# Sequence edits to a minibinder against a Pseudomonas DUF2628 domain-containing protein

The target is a DUF2628 domain-containing protein from Pseudomonas; the sequence used may be one domain of it.

Target sequence: MDTTEPSREASYPPKWQERFAFYETYGAPKTATCKKAFKELPFRKKLLIIRCWPAFFLGPFYLIFALGLKKKGLAMLGIAFSTGLLELLFQELTGIDVPQALDFGISIGFAIANSMIANYAYYLKEMKNTQSWNPWEGFSAFGWI

Starting binder sequence: DRFLNHFFGPLLAIIEAIKNGNYPEAIRLMKFFYKIETKVIMKFYYGLDEEEIEEEVEEELAQ

The two are predicted to dock like this:
Amino acid sequence: MDTTEPSREASYPPKWQERFAFYETYGAPKTATCKKAFKELPFRKKLLIIRCWPAFFLGPFYLIFALGLKKKGLAMLGIAFSTGLLELLFQELTGIDVPQALDFGISIGFAIANSMIANYAYYLKEMKNTQSWNPWEGFSAFGWI
Amino acid sequence: DRFLNHFFGPLLAIIEAIKNGNYPEAIRLMKFFYKIETKVIMKFYYGLDEEEIEEEVEEELAQ
Repeated sequence: MDTTEPSREASYPPKWQERFAFYETYGAPKTATCKKAFKELPFRKKLLIIRCWPAFFLGPFYLIFALGLKKKGLAMLGIAFSTGLLELLFQELTGIDVPQALDFGISIGFAIANSMIANYAYYLKEMKNTQSWNPWEGFSAFGWI
Repeated sequence: DRFLNHFFGPLLAIIEAIKNGNYPEAIRLMKFFYKIETKVIMKFYYGLDEEEIEEEVEEELAQ
């Protein structure tokens, strides 16, 4: 009996193989099937599936240059840049400086967002040959049932 | 500078701690980023219990 599906995933590192197998079996993160399967995973496997440390620290540049997610990576870059512009506008209009602690908190939020979306986005690009401009493709606004 | 922070804030904070020779601060930041990312994703996106998340995070960091 042939095993044609595993050979395509075998060209990737073991962590990516596991991530791709999960999404291939259970579908997009927003689906009830995926959410149910995810909740049943051991905690370390949950982290393996949803977390991408390089994307956390390197942000949209990792998405674009390492993973090749040009559309979604540029969208994330644009959102982060636009937030900076809004802060500058606020400062110019009010004369009130945005606190350093708030800027740092915002940066953590972007880092988490980039880390959260990277794995599924890369799966779509590599295994389904699809990429949209929506970085949260496959995710819902409500992350729980 | 503000824009650079929005792209690389966590990375720059760790680099700054290392450049200042403050290695305990760099370790503290790494543990903090691990905890906050795990809590946010697990709690708000997948609805897991915060205390369960905290226990698992502390066990993993202790290794």

Everything below is computed, structures and outcomes alike: each label comes from a structure prediction model's scoring of the interface, and no assay was run.

## L48Y

The L48Y mutant scored level with the starting design, which stayed the current lead. Binder residue 48 sits in the loop after the second helix, where L48 rested on the target's K46. Y48 kept that contact, reached the target's K39 as well, and formed an H-bond to K46. Elsewhere, the binder's Q63 lost its H-bond to the target's R44. The polar gain at one lysine may simply have been offset by the loss at R44.

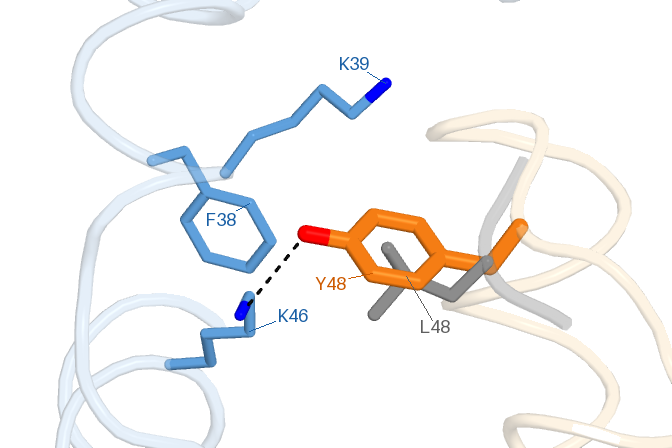
Close-up of L48Y, with the old side chain in gray, the new one in orange and the target's F38, K39 and K46 in blue. Throughout, dashed lines are the polar contacts of just the one model drawn; a bond that most other predictions lack is treated as absent in the text.

## E56M

No real change was predicted for the E56M mutant, and the edit was not kept. Residue 56 lies on the binder's third helix, against the target's F43. Both the original glutamate and the new methionine packed there. The binder's E37 gained a salt bridge with the target's R51, while its H6 lost contact with F110. Methionine is the more natural partner for a phenylalanine, but glutamate's carbon chain can also lie against a ring, which may be why little was gained.

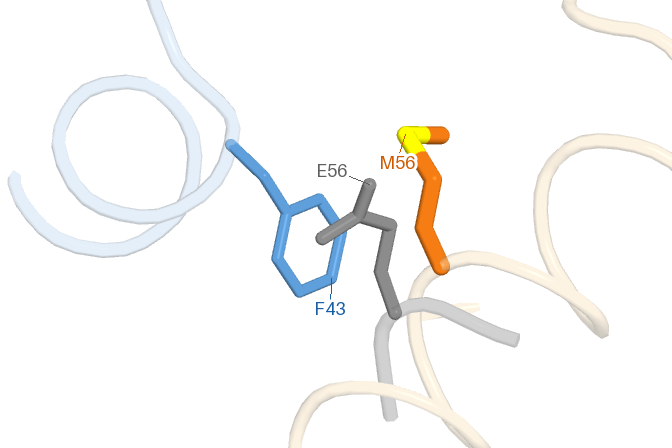
Close-up of E56M beside the target's F43.

## E60A

The E60A mutant also came out about even with the current lead, which was left unchanged. E60, one turn further along the third helix, only grazed the target's F43 and R44. A60 had no lasting contact with the target at all. Removing the carboxylate therefore cost nothing visible, probably because the glutamate had been doing little at the interface.

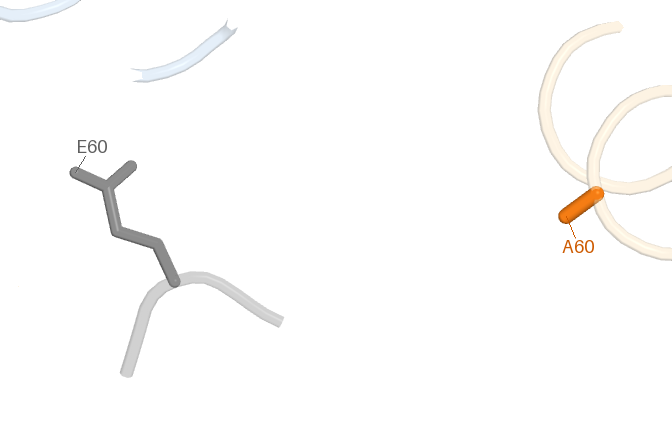
Close-up of E60A, with the old binder laid onto the new pose and no target residue near enough to be drawn.

## M42P

The M42P mutant was predicted to bind worse than the current lead, and the edit was dropped. M42 sits in the second helix, where its side chain packed among the target's F43, K46, L47 and I50. P42 kept only I50. Neighbors shifted too: the binder's F32 lost I108, Y34 lost L47 and E37 lost I112, although I36 gained I112. Proline lacks the backbone hydrogen that helices use for H-bonding, so the likely cost was a disturbed helix as well as a smaller greasy contact.

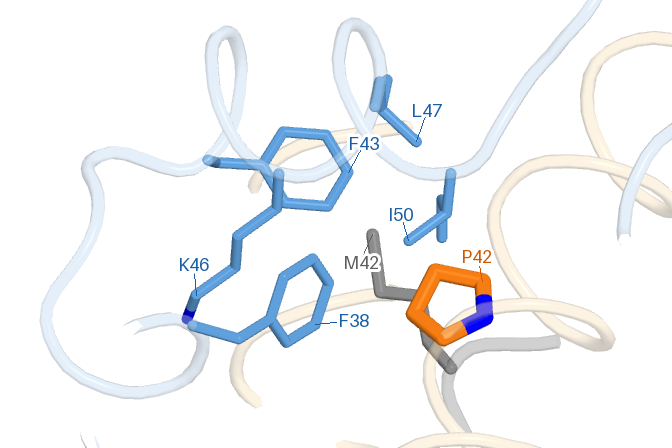
Close-up of M42P with the target's F38, F43, K46, L47 and I50.

## A13K

With A13K, the predicted score was essentially that of the current lead, so alanine stayed. Residue 13 is on the first helix, facing the target's F104. Lysine held the same contact as alanine, and the only listed loss was the H-bond from the binder's Q63 to the target's R44. The long carbon chain of lysine can lie along an aromatic ring while its charge reaches toward water, which may explain why the larger residue was tolerated.

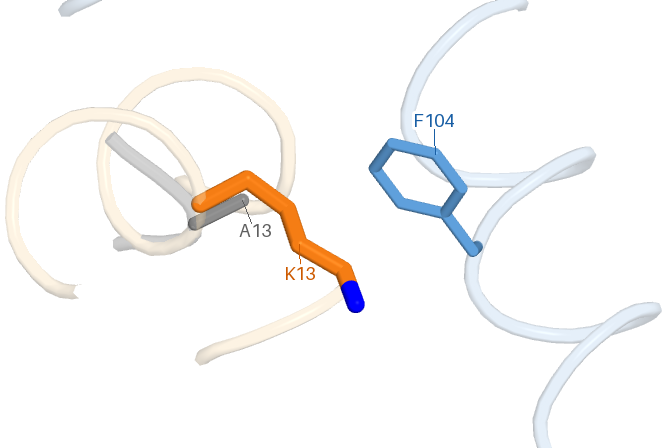
Close-up of A13K beside the target's F104.

## F44L

The F44L mutant scored on a par with the current lead, and F44 was retained. This second-helix residue sat at the margin of the interface: F44 only skimmed the target's W144, and L44 only skimmed F142. With so little contact before or after, trading an aromatic ring for a smaller greasy side chain probably had little to act on.

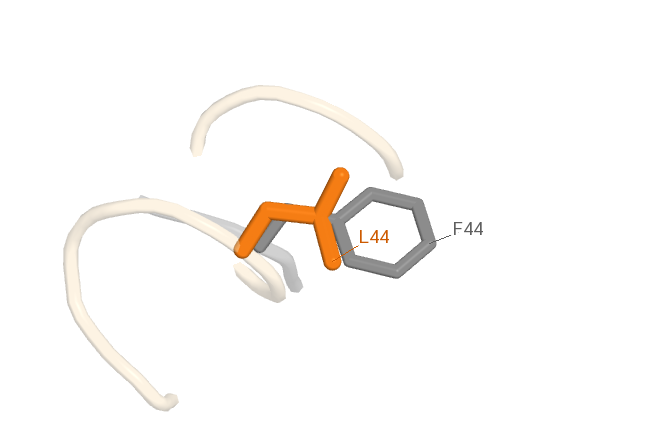
Close-up of F44L, with no target residue near enough to be drawn.

## V40I

The V40I mutant was predicted to do neither better nor worse than the current lead, and valine was kept. Residue 40 points from the second helix toward the target's I112, and both side chains packed against it. The H-bond between the binder's Q63 and the target's R44 disappeared. Valine and isoleucine are both branched and nonpolar, so the extra carbon appears to have added little to a contact that was already satisfied.

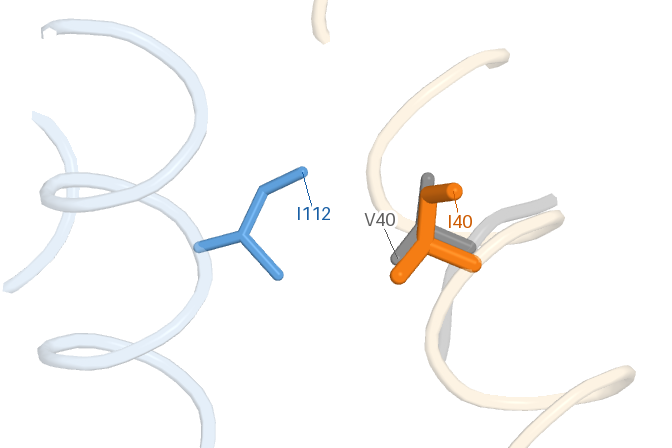
Close-up of V40I beside the target's I112.

## Y46F

The Y46F mutant matched the current lead, and the edit was not carried forward. Near the end of the second helix, Y46 packed on the target's F38 and I50. F46 stayed on F38 but exchanged I50 for K46. Around it, the binder's Y45 picked up I50, whereas Y34 lost L47, I41 lost I112 and M42 lost I50. Keeping the ring while losing the hydroxyl probably preserved most of what mattered here, since Y46 made no H-bond to the target.

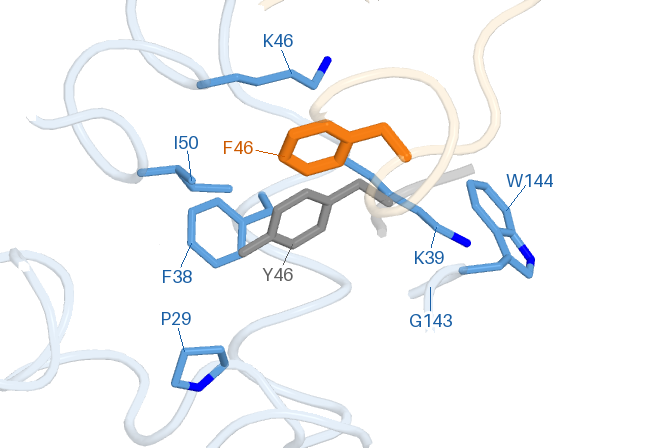
Close-up of Y46F with the target's P29, F38, K39, K46, I50, G143 and W144.

## E60D

The E60D mutant scored above the current lead and replaced it, so D60 was present in every mutant that followed. E60 had grazed the target's F43 and R44; D60 grazed only F43. The edit keeps the negative charge on a shorter side chain. These contacts do not account for the predicted gain, and the neutral result for E60A shows that losing the glutamate was not enough to produce it.

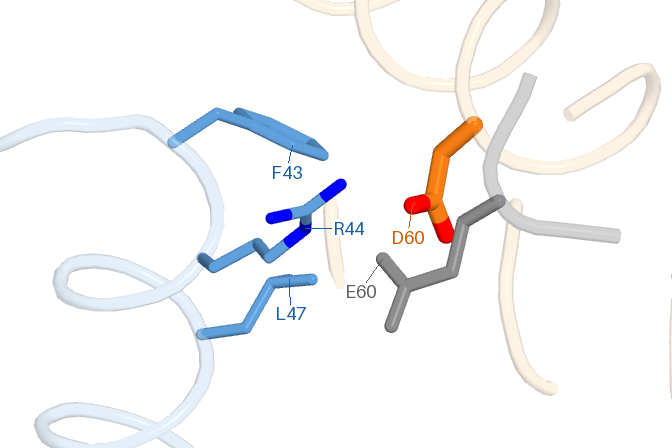
Close-up of E60D with the target's F43, R44 and L47.

## E37R

The E37R mutant was predicted to bind worse than the current lead, which kept its glutamate. E37, in the middle of the second helix, packed on the target's R51, F56 and I112 and formed an H-bond to S115. R37 still touched R51, F56 and S115, added W53, and made an H-bond to the backbone of I50, but it lost I112 and the S115 H-bond. Elsewhere in the binder, Y34 lost R51 and T38 lost L47, while Y46 gained an H-bond to Y23 and D60 packed on F43. The likeliest penalty is charge: an arginine now faced the target's own arginine, R51.

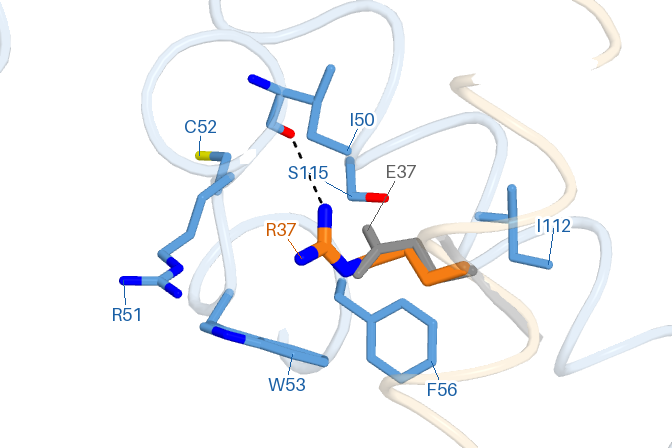
Close-up of E37R with the target's I50, R51, C52, W53, F56, I112 and S115.

## I14L and Y46F

The mutant combining I14L and Y46F scored below the current lead, and neither edit was kept. On the first helix, both I14 and L14 merely grazed the target's F57. On the second, Y46 had packed on F38 and I50, while F46 kept F38 and took K39 in place of I50. The binder's I41 also lost M116, and its M42 lost I50. Y46F alone had been neutral in the earlier lead, without D60, so the drop cannot be pinned on either edit.

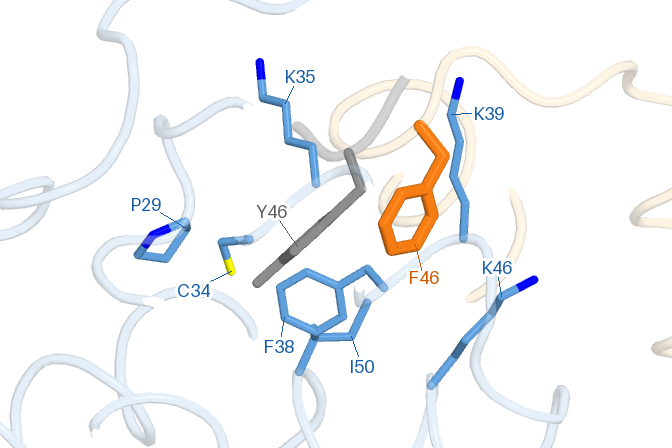
Close-up of Y46F from this mutant, with the target's P29, C34, K35, F38, K39, K46 and I50.

## R2Q and F33I

The mutant carrying R2Q and F33I was predicted to bind worse, and the current lead stood. Near the start of the first helix, R2 had packed on the target's G84, E87 and L88, with salt bridges to E87 and D103 and an H-bond to Q91. Q2 kept no lasting contact. On the second helix, F33 had lain against F56, F57, F104 and I108; I33 touched only W53 and F56. Losing a positive charge beside two acids and a ring among aromatics are both plausible costs, but the pair was not separated.

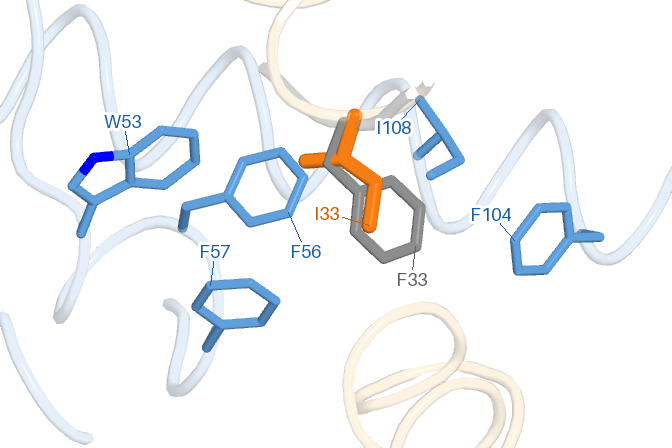
Close-up of F33I from this mutant, with the target's W53, F56, F57, F104 and I108.

## I41N and Y46F

The mutant with I41N and Y46F fell below the current lead, and both edits were discarded. I41, on the second helix, had packed on the target's I50, I112 and M116; N41 lost I112. F46 held on to F38 and I50 and added K35. On the rest of the binder, I14 gained F57 and M30 lost it. A polar asparagine is a poor match for this nonpolar patch, which may explain the result, though Y46F could have contributed.

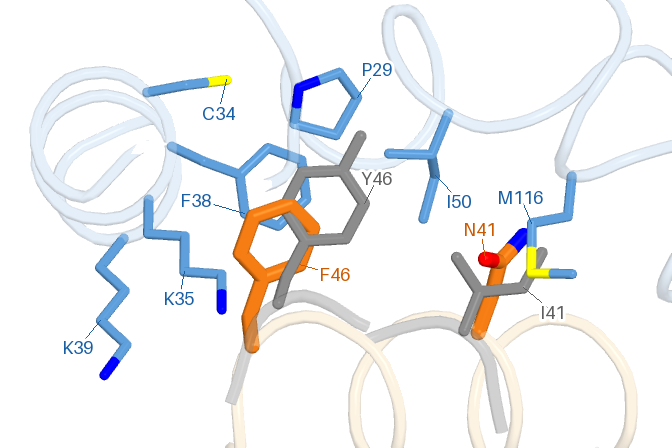
Close-up of Y46F and I41N with the target's P29, C34, K35, F38, K39, I50 and M116.

## R2K

The R2K mutant scored about the same as the current lead, so arginine remained. K2 gave up the contact with the target's G84 and the H-bond to Q91. It kept its packing on E87 and L88 and its salt bridges with E87 and D103. Preserving the positive charge beside these two acids probably mattered more than the particular side chain that carried it.

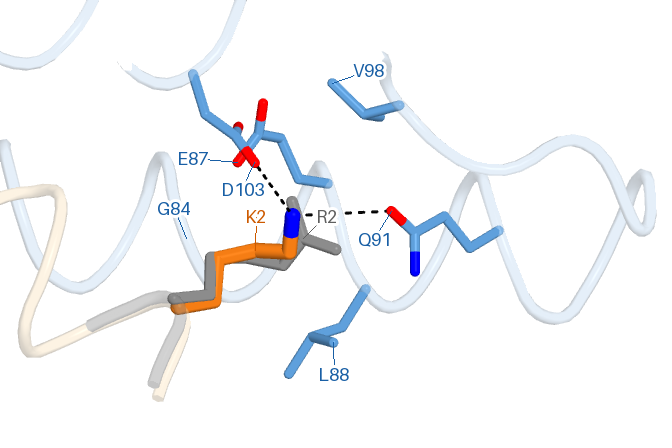
Close-up of R2K with the target's G84, E87, L88, Q91, V98 and D103.

## N5A

The N5A mutant was predicted to be no different from the current lead, and N5 was kept. On the first helix, the N5 side chain formed an H-bond to the backbone of the target's D103; A5 only brushed S107. The neighboring H6 of the binder gained H-bonds to T83 and D103 but lost its packing on F110, and Y45 lost F139. The new H-bonds from H6 may have made up for the missing one.

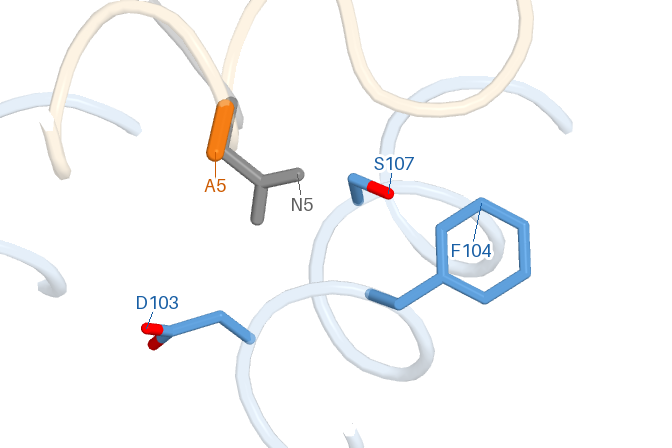
Close-up of N5A with the target's D103, F104 and S107.

## F44Y

The F44Y mutant was predicted to bind better than the current lead and took its place, so Y44 joined D60. Neither F44 nor Y44 had a lasting contact with the target in this comparison. The contacts therefore offer no explanation. What the edit adds is a hydroxyl on the same ring, and F44L had earlier been neutral in the starting design.

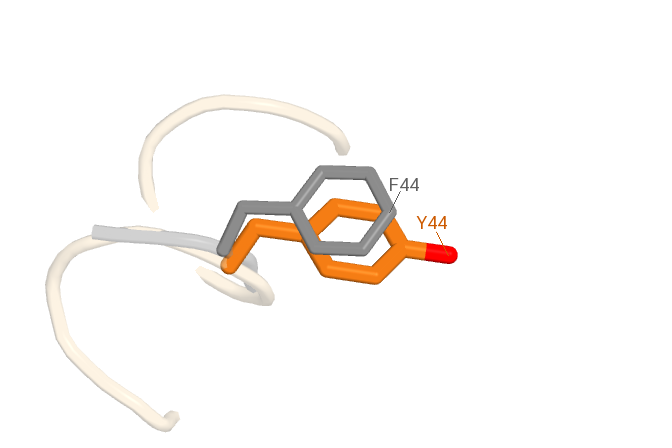
Close-up of F44Y, with no target residue near enough to be drawn.

## D1G and V57I

The mutant joining D1G and V57I scored far above the current lead, and both edits were carried forward. Residue 1, in the loop before the first helix, had no lasting contact with the target as either aspartate or glycine. On the third helix, V57 had packed on F43, whereas I57 only grazed it. The binder's Y34 also lost R51. These contacts do not explain so large a gain, and because the edits came together, neither can be given the credit.

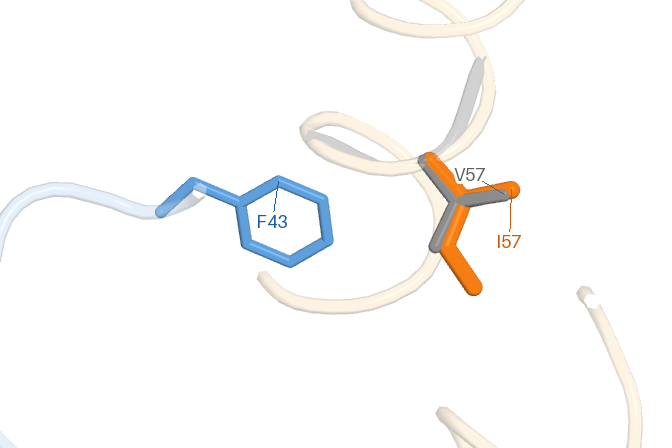
Close-up of V57I beside the target's F43.

## The best design

The best design overall was this last mutant, which carries D1G, F44Y, V57I and E60D. It was predicted to bind far better than the starting design, with a confident modelled interface. In the final model, D60 packs on the target's F43 and forms a salt bridge with R44.

Final binder sequence: GRFLNHFFGPLLAIIEAIKNGNYPEAIRLMKFFYKIETKVIMKYYYGLDEEEIEEEIEEDLAQ

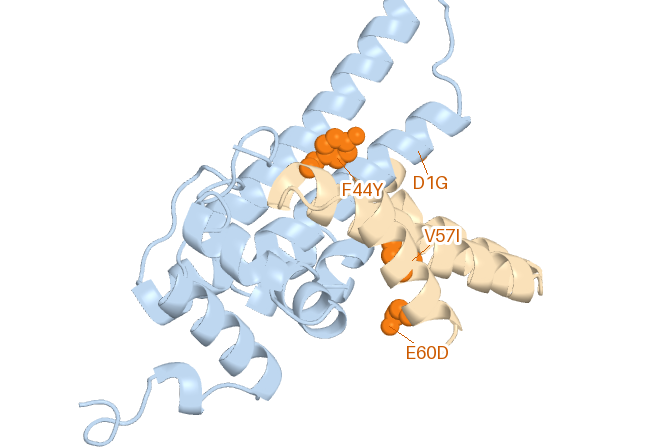
The whole final complex, with the target in pale blue, the binder in pale orange and the side chains that differ from the start as orange spheres.

## What this target wants from a binder

The modelled interface rests mainly on the binder's first two helices. On the first, F3, F7, F8, P10 and L11 present nonpolar surface to a largely greasy face of the target, and H6 adds H-bonds. These positions were never edited, so their importance is inferred from contacts alone. At position 2, the predictions favor a positive charge near the target's E87 and D103: lysine matched arginine, while glutamine did worse only alongside F33I. Positions 5 and 13 tolerated the changes tried.

On the second helix, the predictions favor a flexible nonpolar side chain at 42 and disfavor proline there. An acid suits position 37, close to the target's R51, and arginine does not. Aromatic bulk at 33 and a nonpolar residue at 41 look sensible, but the evidence against isoleucine and asparagine comes from paired edits. Position 46 accepted phenylalanine alone, yet both pairs containing it scored lower, so tyrosine is the safer choice. Isoleucine at 40 and tyrosine at 48 brought no predicted gain.

At the edge, tyrosine at 44 and aspartate at 60 were favored, while leucine and alanine, respectively, were neutral. Glycine at 1 with isoleucine at 57 was strongly favored as a pair. Contact lists alone would have missed most of these gains, so peripheral positions deserve testing too.